# Reading a nanobody interface with a Trp-rich bacterial protein

The surface this nanobody covers is a patch of strands and loops on a bacterial Trp-rich protein of the TIGR02450 family, possibly one domain of a longer chain. Aromatic rings and other hydrophobic groups sit there alongside positively charged side chains.

Target sequence: MINRYDQKYNRVHLLNKSKWTAIKKVNGWRHFMVKDVNKKNKTVEMFAVCDRKSMMTIDISELKPKKKWIRGWHLL

Starting nanobody (VHH): EVQLVESGGGLVQAGGSLRLSCVASGIISDLEVMAWYRQPPGNERDWVATIVGDILLYADSVKGRFTVSRDNAKNTLYLQMNSLEPEDTATYYCWDFFRNIWGQGTLVTVSS

The predicted pose of the binder on its target:
């Protein structure tokens, strides 16, 4: 049986181009898309959809739904 | 491969309205995130409005006056501009996020 951590790593490639909404605005923006996934460092690069210059790199563990991020693009 | 062509600009009196169109042509696979920007004379390009899937986002300066919309059957993005002010004078550009491509721009001049 795949435990929670193994299942998370097995699905890391599914994060590429995934859509996310920040519960609290990040640098003035809420809507982001994952550009790149770094499996070795367990990080993602994300761009704000309204401003591609607004990029950030965060740990994959921070992309837990309903804590700081909601999967998909939503109006809050 | 994808080309964006804006139209609908022109001269209008303050308080008037214009509707801009942006037609996407070529090999089209995903136009889910598109935006309008504007460049006032002698200034940098400013964000105006973005359509993100079904979500409509606006700069504070245009909220309540401008409406962005899209006709997917025609691959066309629209900007309805109402209650125009001289400060809205600019070249308006259409932008596709995924491909990072711009149209040629369409000039809007709002006179007093």
């Amino acid at each position: 049986m795949i435990n929670r951590y193994d299942q998370k790593y097995n699905r890391v490639h599914l994060l590429n181009k995934s859509k996310w909404t920040a519960i609290k605005k990040v640098n003035g923006w809420r809507h982001f898309m994952v550009k790149d996934v770094n499996k070795k460092n367990k990080t993602v690069e994300m761009f704000a959809v309204c401003d591609r210059k607004s990029m950030m790199t965060i740990d994959i563990s921070e992309l837990k739904p309903k804590k700081k991020w909601i999967r998909g693009w939503h109006l809050l | 491969e994808v080309q964006l062509v804006e139209s609908g600009g022109g001269l209008v009196q303050a308080g008037g309205s214009l509707r801009l169109s942006c037609v996407a042509s070529g090999i089209i696979s995903d136009l889910e995130v598109m935006a309008w920007y504007r460049q006032p004379p002698g200034n940098e390009r400013d964000w105006v409005a973005t359509i993100v899937g079904d979500i409509l986002l606006y700069a504070d300066s245009v909220k309540g006056r401008f409406t962005v919309s899209r006709d997917n059957a025609k691959n066309t993005l629209y900007l309805q501009m109402n209650s125009l002010e001289p400060e809205d004078t600019a070249t308006y550009y259409c932008w596709d996020f995924f491909r990072n491509i711009w149209g040629q721009g369409t000039l809007v001049t709002v006179s007093s």

Numbering runs sequentially along each chain and follows no antibody scheme. Every structure and outcome here is computed by modelling the complex, and none is measured.

In the starting model, the binder's CDR2 lies against target H31, V49, C50 and the W73–L75 loop. CDR3 covers target M33, F47, V49 and R52, while CDR1 reaches K19 and W73. From the binder's framework, W47 rests on target W29 and C50, and Y37 hydrogen-bonds to the C50 backbone.

Each variant edits the binder and is compared with the running best, initially the starting design.

## 1. T50->Q and L57->G

In CDR2, T50 touches target C50 and L57 touches target H31. Can you tell me whether T50->Q with L57->G improves the predicted affinity?

Prediction: No, affinity drops. The model cannot place this variant reliably. Glycine removes the side chain that meets H31, and glutamine may be too long beside C50, but either edit could be responsible.

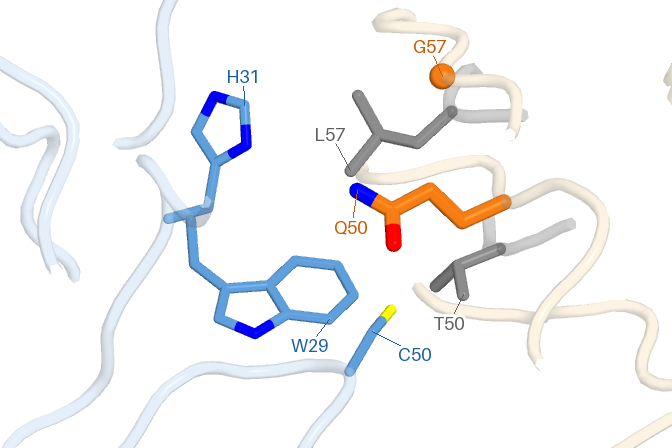
T50->Q and L57->G near target W29, H31 and C50, with old side chains gray, new ones orange and target residues blue. Here and below, any dashes link polar atoms that lie close in one sampled model; a bond that most other predictions lack is treated as absent in the text.

## 2. E32->W and F98->W

E32 in CDR1 forms a salt bridge with target K19 and touches W73, while F98 in CDR3 rests on target M33. What do you predict for complex formation when both become tryptophan?

Prediction: Complex formation is disfavoured, and no dependable arrangement emerges. Tryptophan cannot replace the charge pairing with K19, and the bulky rings may be hard to accommodate.

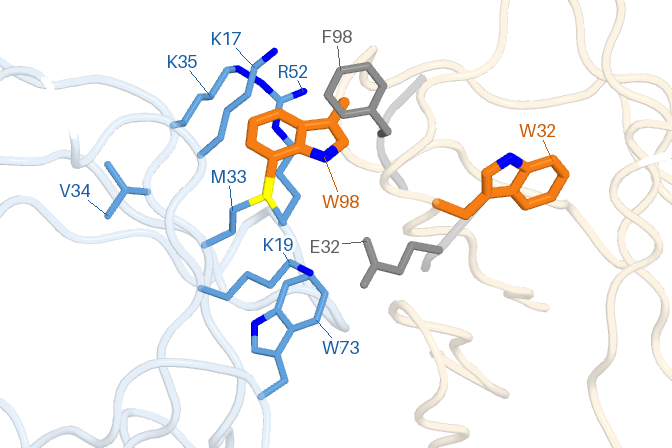
E32->W and F98->W with target K19, M33, R52 and W73 among the surrounding residues.

## 3. I55->S and F98->Y

I55 in CDR2 lies against target W73, H74 and L75, and F98 meets target M33. Rank I55->S with F98->Y against the running best: which should bind more strongly?

Prediction: The running best binds more strongly. The variant's position is uncertain. Small, polar serine plausibly gives up hydrophobic contact with the loop, though the new tyrosine hydroxyl could also contribute.

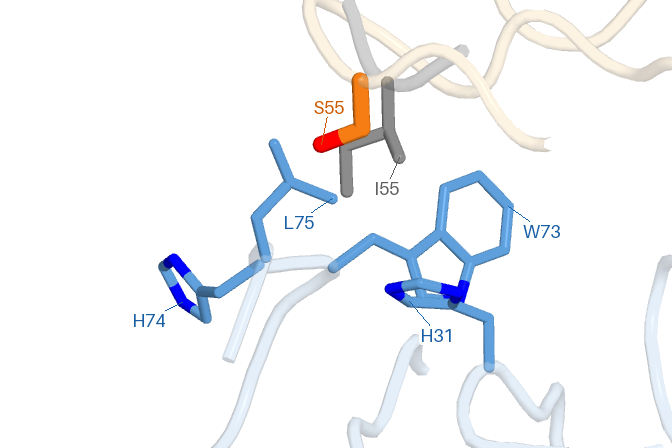
I55->S beside target H31, W73, H74 and L75.

## 4. I55->L

Here the isoleucine against target W73, H74 and L75 becomes its isomer. Would you expect I55->L to raise or lower binding?

Prediction: Neither; binding is likely unchanged. Leucine keeps those contacts and also reaches target H31. Similar size and hydrophobicity may make the two interchangeable here. The starting design stays the running best.

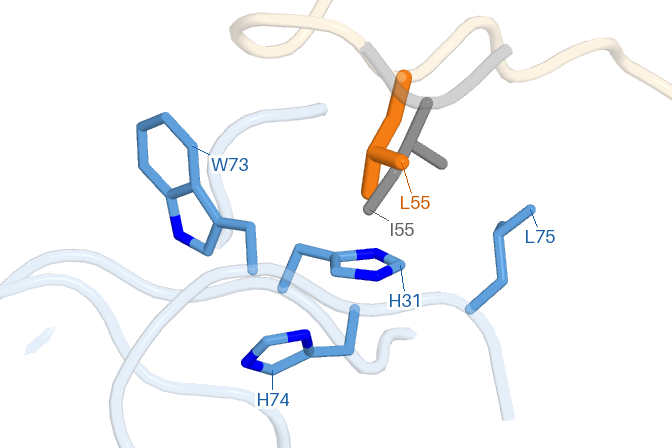
I55->L with target H31, W73, H74 and L75.

## 5. I55->H and F97->W

I55 meets the target's W73–L75 loop. F97 in CDR3 sits against target M33, F47, V49 and R52, and its backbone hydrogen-bonds to R52. Would a variant with I55->H and F97->W be expected to bind better or worse?

Prediction: Worse than the running best. The model settles on no clear binding mode. Tryptophan may overfill the space around 97, or histidine may be too polar at 55; the pair cannot tell us which.

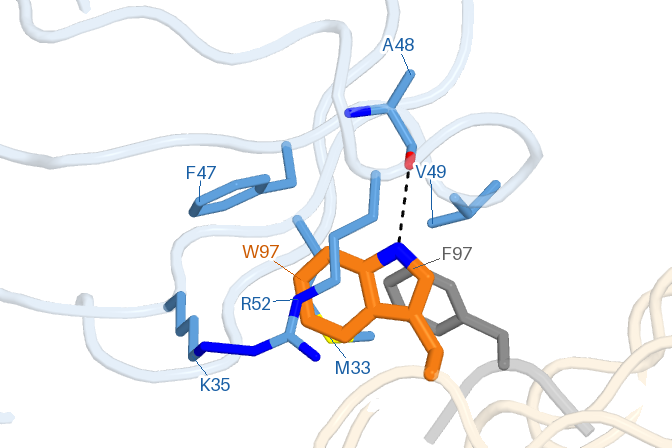
F97->W among target M33, K35, F47, A48, V49 and R52.

## 6. V33->M

V33 in CDR1 touches the ring of target W73. Is the nanobody a worse binder in the model after V33->M?

Prediction: Yes, it binds worse. No trustworthy placement is found. Both residues are hydrophobic, so the likely problem is shape: a long, flexible chain replaces a compact, branched one.

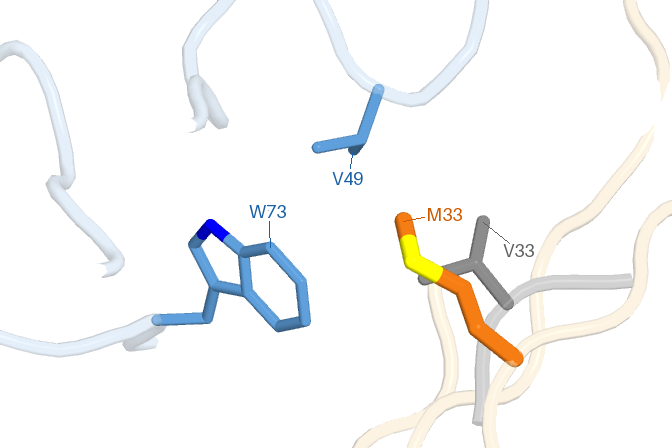
V33->M near target V49 and W73.

## 7. V52->L

V52 in CDR2 contacts target V49 and W73. Can you say whether V52->L improves the computed affinity?

Prediction: Yes, affinity improves. Leucine keeps W73 and trades V49 for target H31, while binder E32 loses touch with W73. The longer branched side chain probably fits better between the two target rings. L52 is carried forward in the new running best.

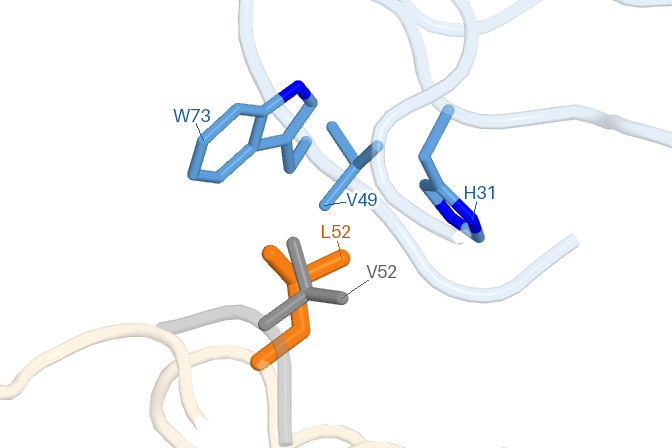
V52->L with target H31, V49 and W73.

## 8. F97->M

In the running best, F97 contacts target M33, F47, V49 and W73, with its backbone hydrogen bond to R52. How do you predict F97->M affects complex formation?

Prediction: Complex formation is strongly disfavoured. The model loses any firm position for the binder. Methionine is hydrophobic too, which suggests that this cluster needs the broad, rigid face of the phenyl ring.

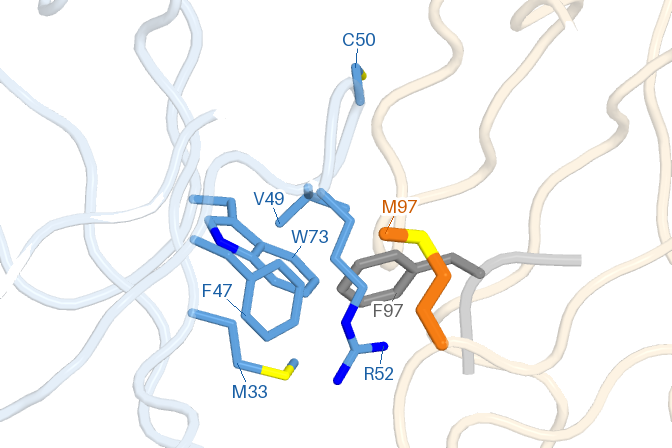
F97->M among target M33, F47, V49, C50, R52 and W73.

## 9. G53->E

G53 in CDR2 has no side chain and makes no consistent contact with the target. Which is predicted to bind more strongly, G53->E or the running best?

Prediction: The variant appears stronger. E53 forms a salt bridge with target K19 and lies against W73, while binder E32 gives up its own bridge to K19. The lysine thus changes partners, and the gain may come from better charge geometry or the added contact with W73. E53 joins the running best.

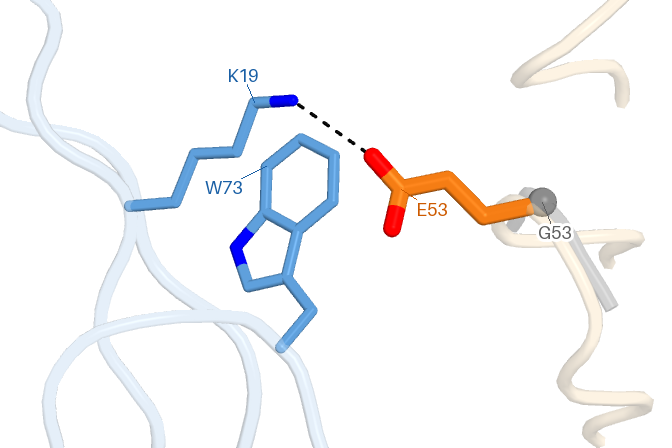
G53->E beside target K19 and W73.

## 10. L57->F

L57 still rests against target H31. Relative to the running best, should L57->F raise or lower binding?

Prediction: Lower it, most likely, and by a large margin. The variant cannot be positioned with confidence. An aromatic ring can stack with histidine in principle, but here there may be too little room for one.

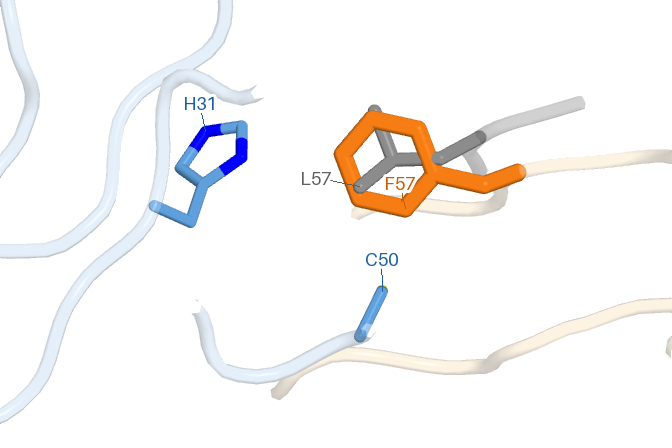
L57->F near target H31 and C50.

## 11. I55->V

I55 now touches target H74 and L75, and valine is one carbon shorter. Would you expect the I55->V variant to bind better or worse?

Prediction: Worse than the running best. V55 touches the same residues, and binder L52 even gains target V49, so the contacts do not explain the drop. The smaller side chain may simply cover less of the loop.

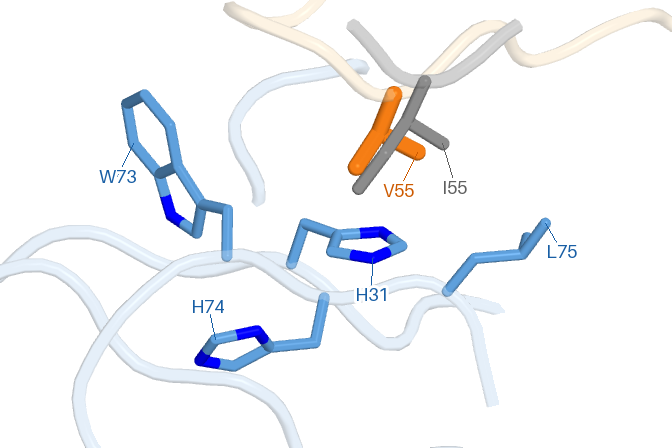
I55->V with target H31, W73, H74 and L75.

## 12. L57->R

Consider again the leucine beside target H31. Does L57->R make this a worse binder in the model?

Prediction: Yes, it binds far worse. The modelled complex is unreliable. Arginine is long and brings positive charge to an already basic target. Given the phenylalanine result, excess size is a plausible common cause.

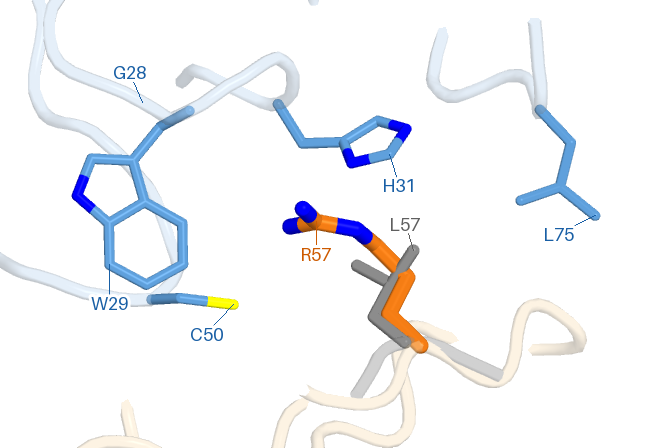
L57->R near target G28, W29, H31, C50 and L75.

## 13. I55->F and L57->I

I55 contacts target H74 and L75, and L57 contacts target H31. Would you say that I55->F with L57->I improves the predicted affinity?

Prediction: Yes, affinity improves. F55 spreads across target H31, W73, H74 and L75, while I57 keeps H31. A broad hydrophobic ring plausibly suits this aromatic surface, but neither edit is tested alone, so the credit belongs to the pair. Both are carried forward.

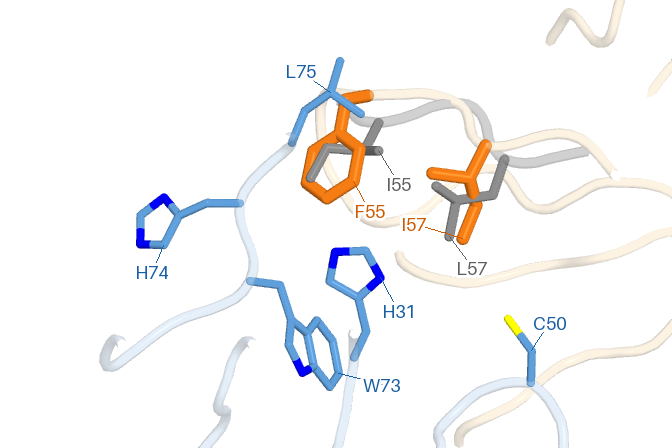
I55->F and L57->I with target H31, C50, W73, H74 and L75.

## 14. E53->S and F97->L

E53 pairs with target K19 and touches W73. F97 lies among target M33, F47, V49, R52 and W73, its backbone bonded to R52. Predict the effect of E53->S with F97->L on complex formation.

Prediction: Complex formation is strongly disfavoured, with no well-defined placement. Serine cannot make the salt bridge, and leucine lacks the ring. Earlier single edits suggest that both losses matter, though their shares are unknown.

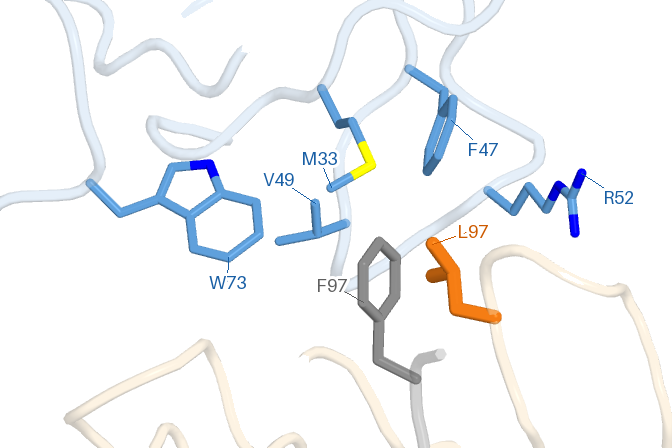
F97->L among target M33, F47, V49, R52 and W73.

## 15. D30->N and F98->E

D30 in CDR1 has no lasting target contact, while F98 touches target M33 and W73. Rank D30->N with F98->E against the running best: which should bind more strongly?

Prediction: The variant appears stronger. Neither N30 nor E98 holds a persistent contact, so the contacts leave the gain unexplained. Moving a negative charge from CDR1 to CDR3 might suit the basic target, but that is conjecture. Both edits enter the running best.

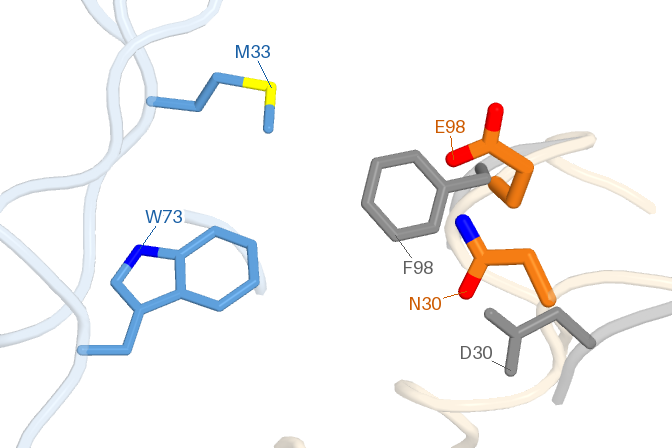
F98->E and D30->N, shown with target M33 and W73.

## 16. N100->D

N100 in CDR3 lies against target R52. Would N100->D be expected to raise or lower binding?

Prediction: Neither; binding likely stays about the same. D100 keeps the contact and adds a salt bridge with R52. The cost of stripping water from the charges may offset their attraction. The running best keeps N100.

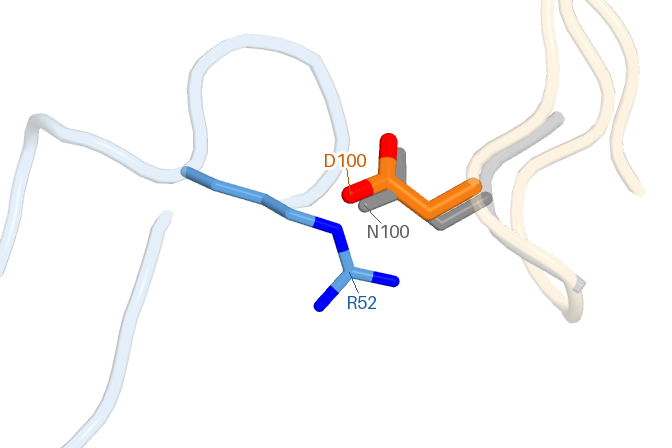
N100->D beside target R52.

## 17. L52->M

L52 sits against target H31 and W73. Should the L52->M variant bind better or worse than the running best?

Prediction: Far worse than the running best. Methionine keeps both contacts and adds target V49, so the contacts alone give no reason. Its flexible, unbranched chain may fill the space less snugly than leucine does.

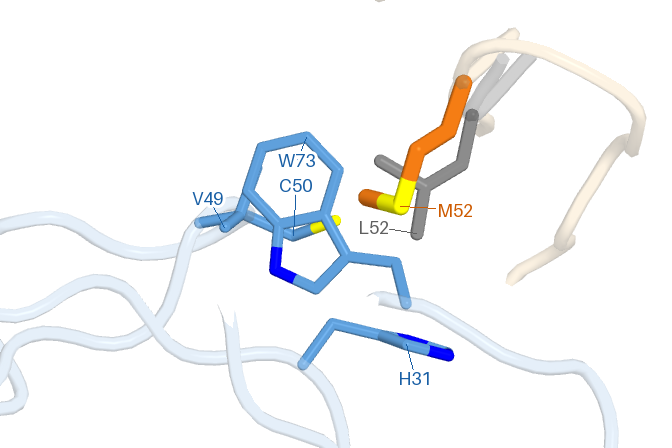
L52->M with target H31, V49, C50 and W73.

## 18. L52->V

This edit returns the residue against target H31 and W73 to its starting identity, now among different neighbours. Is the nanobody predicted to be a worse binder after L52->V?

Prediction: Yes, it binds far worse. Valine keeps W73 but loses H31, and binder F97 loses target W73. Binder E32 regains its bridge to K19 and binder W95 picks up target V49 and R52, evidently without compensating. Leucine's reach and branching together seem to matter.

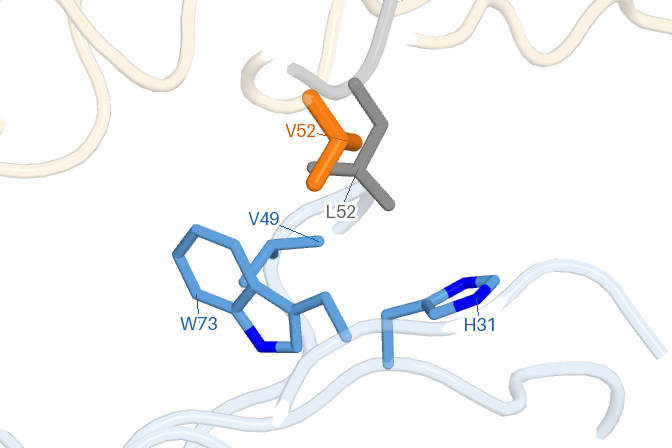
L52->V with target H31, V49 and W73.

## What this target wants from a binder

The overall best is variant 15, carrying D30->N, V52->L, G53->E, I55->F, L57->I and F98->E. Its interface is modelled with confidence, and it is predicted to bind far better than the starting design.

Final sequence: EVQLVESGGGLVQAGGSLRLSCVASGIISNLEVMAWYRQPPGNERDWVATILEDFLIYADSVKGRFTVSRDNAKNTLYLQMNSLEPEDTATYYCWDFERNIWGQGTLVTVSS

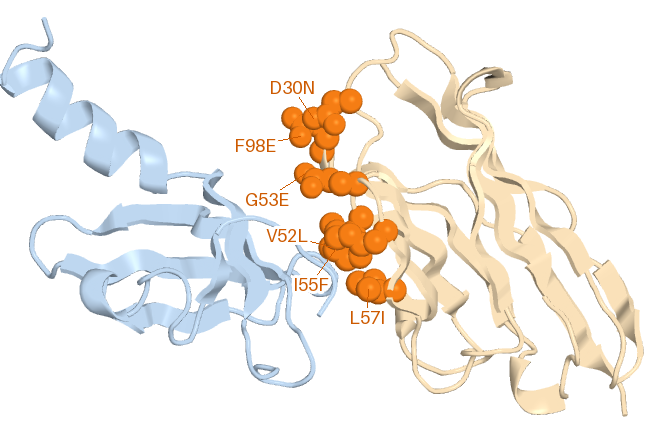
The whole final complex, with the target pale blue, the binder pale orange and side chains that differ from the start as orange spheres.

The predictions favour close hydrophobic contact around target H31 and W73, supplied mainly by CDR2. That means leucine at binder position 52, and phenylalanine at 55 together with isoleucine at 57. Glutamate at 53 pairs with target K19 while also touching W73.

They also favour keeping F97 against target M33, F47, V49, R52 and W73, and compact V33 beside W73. Binder Y37, W47 and T50 continue to hold the region around target C50, although none is tested alone. Position 100 accepts asparagine or aspartate, and position 98 needs no aromatic ring, at least alongside N30.

The predictions argue against methionine at 33, 52 or 97, valine at 52 or 55, and phenylalanine or arginine at 57. Tryptophan and leucine at 97 also fare poorly, though only in paired edits. On this surface, the shape of a side chain appears to be a better guide than whether it adds a contact or a salt bridge.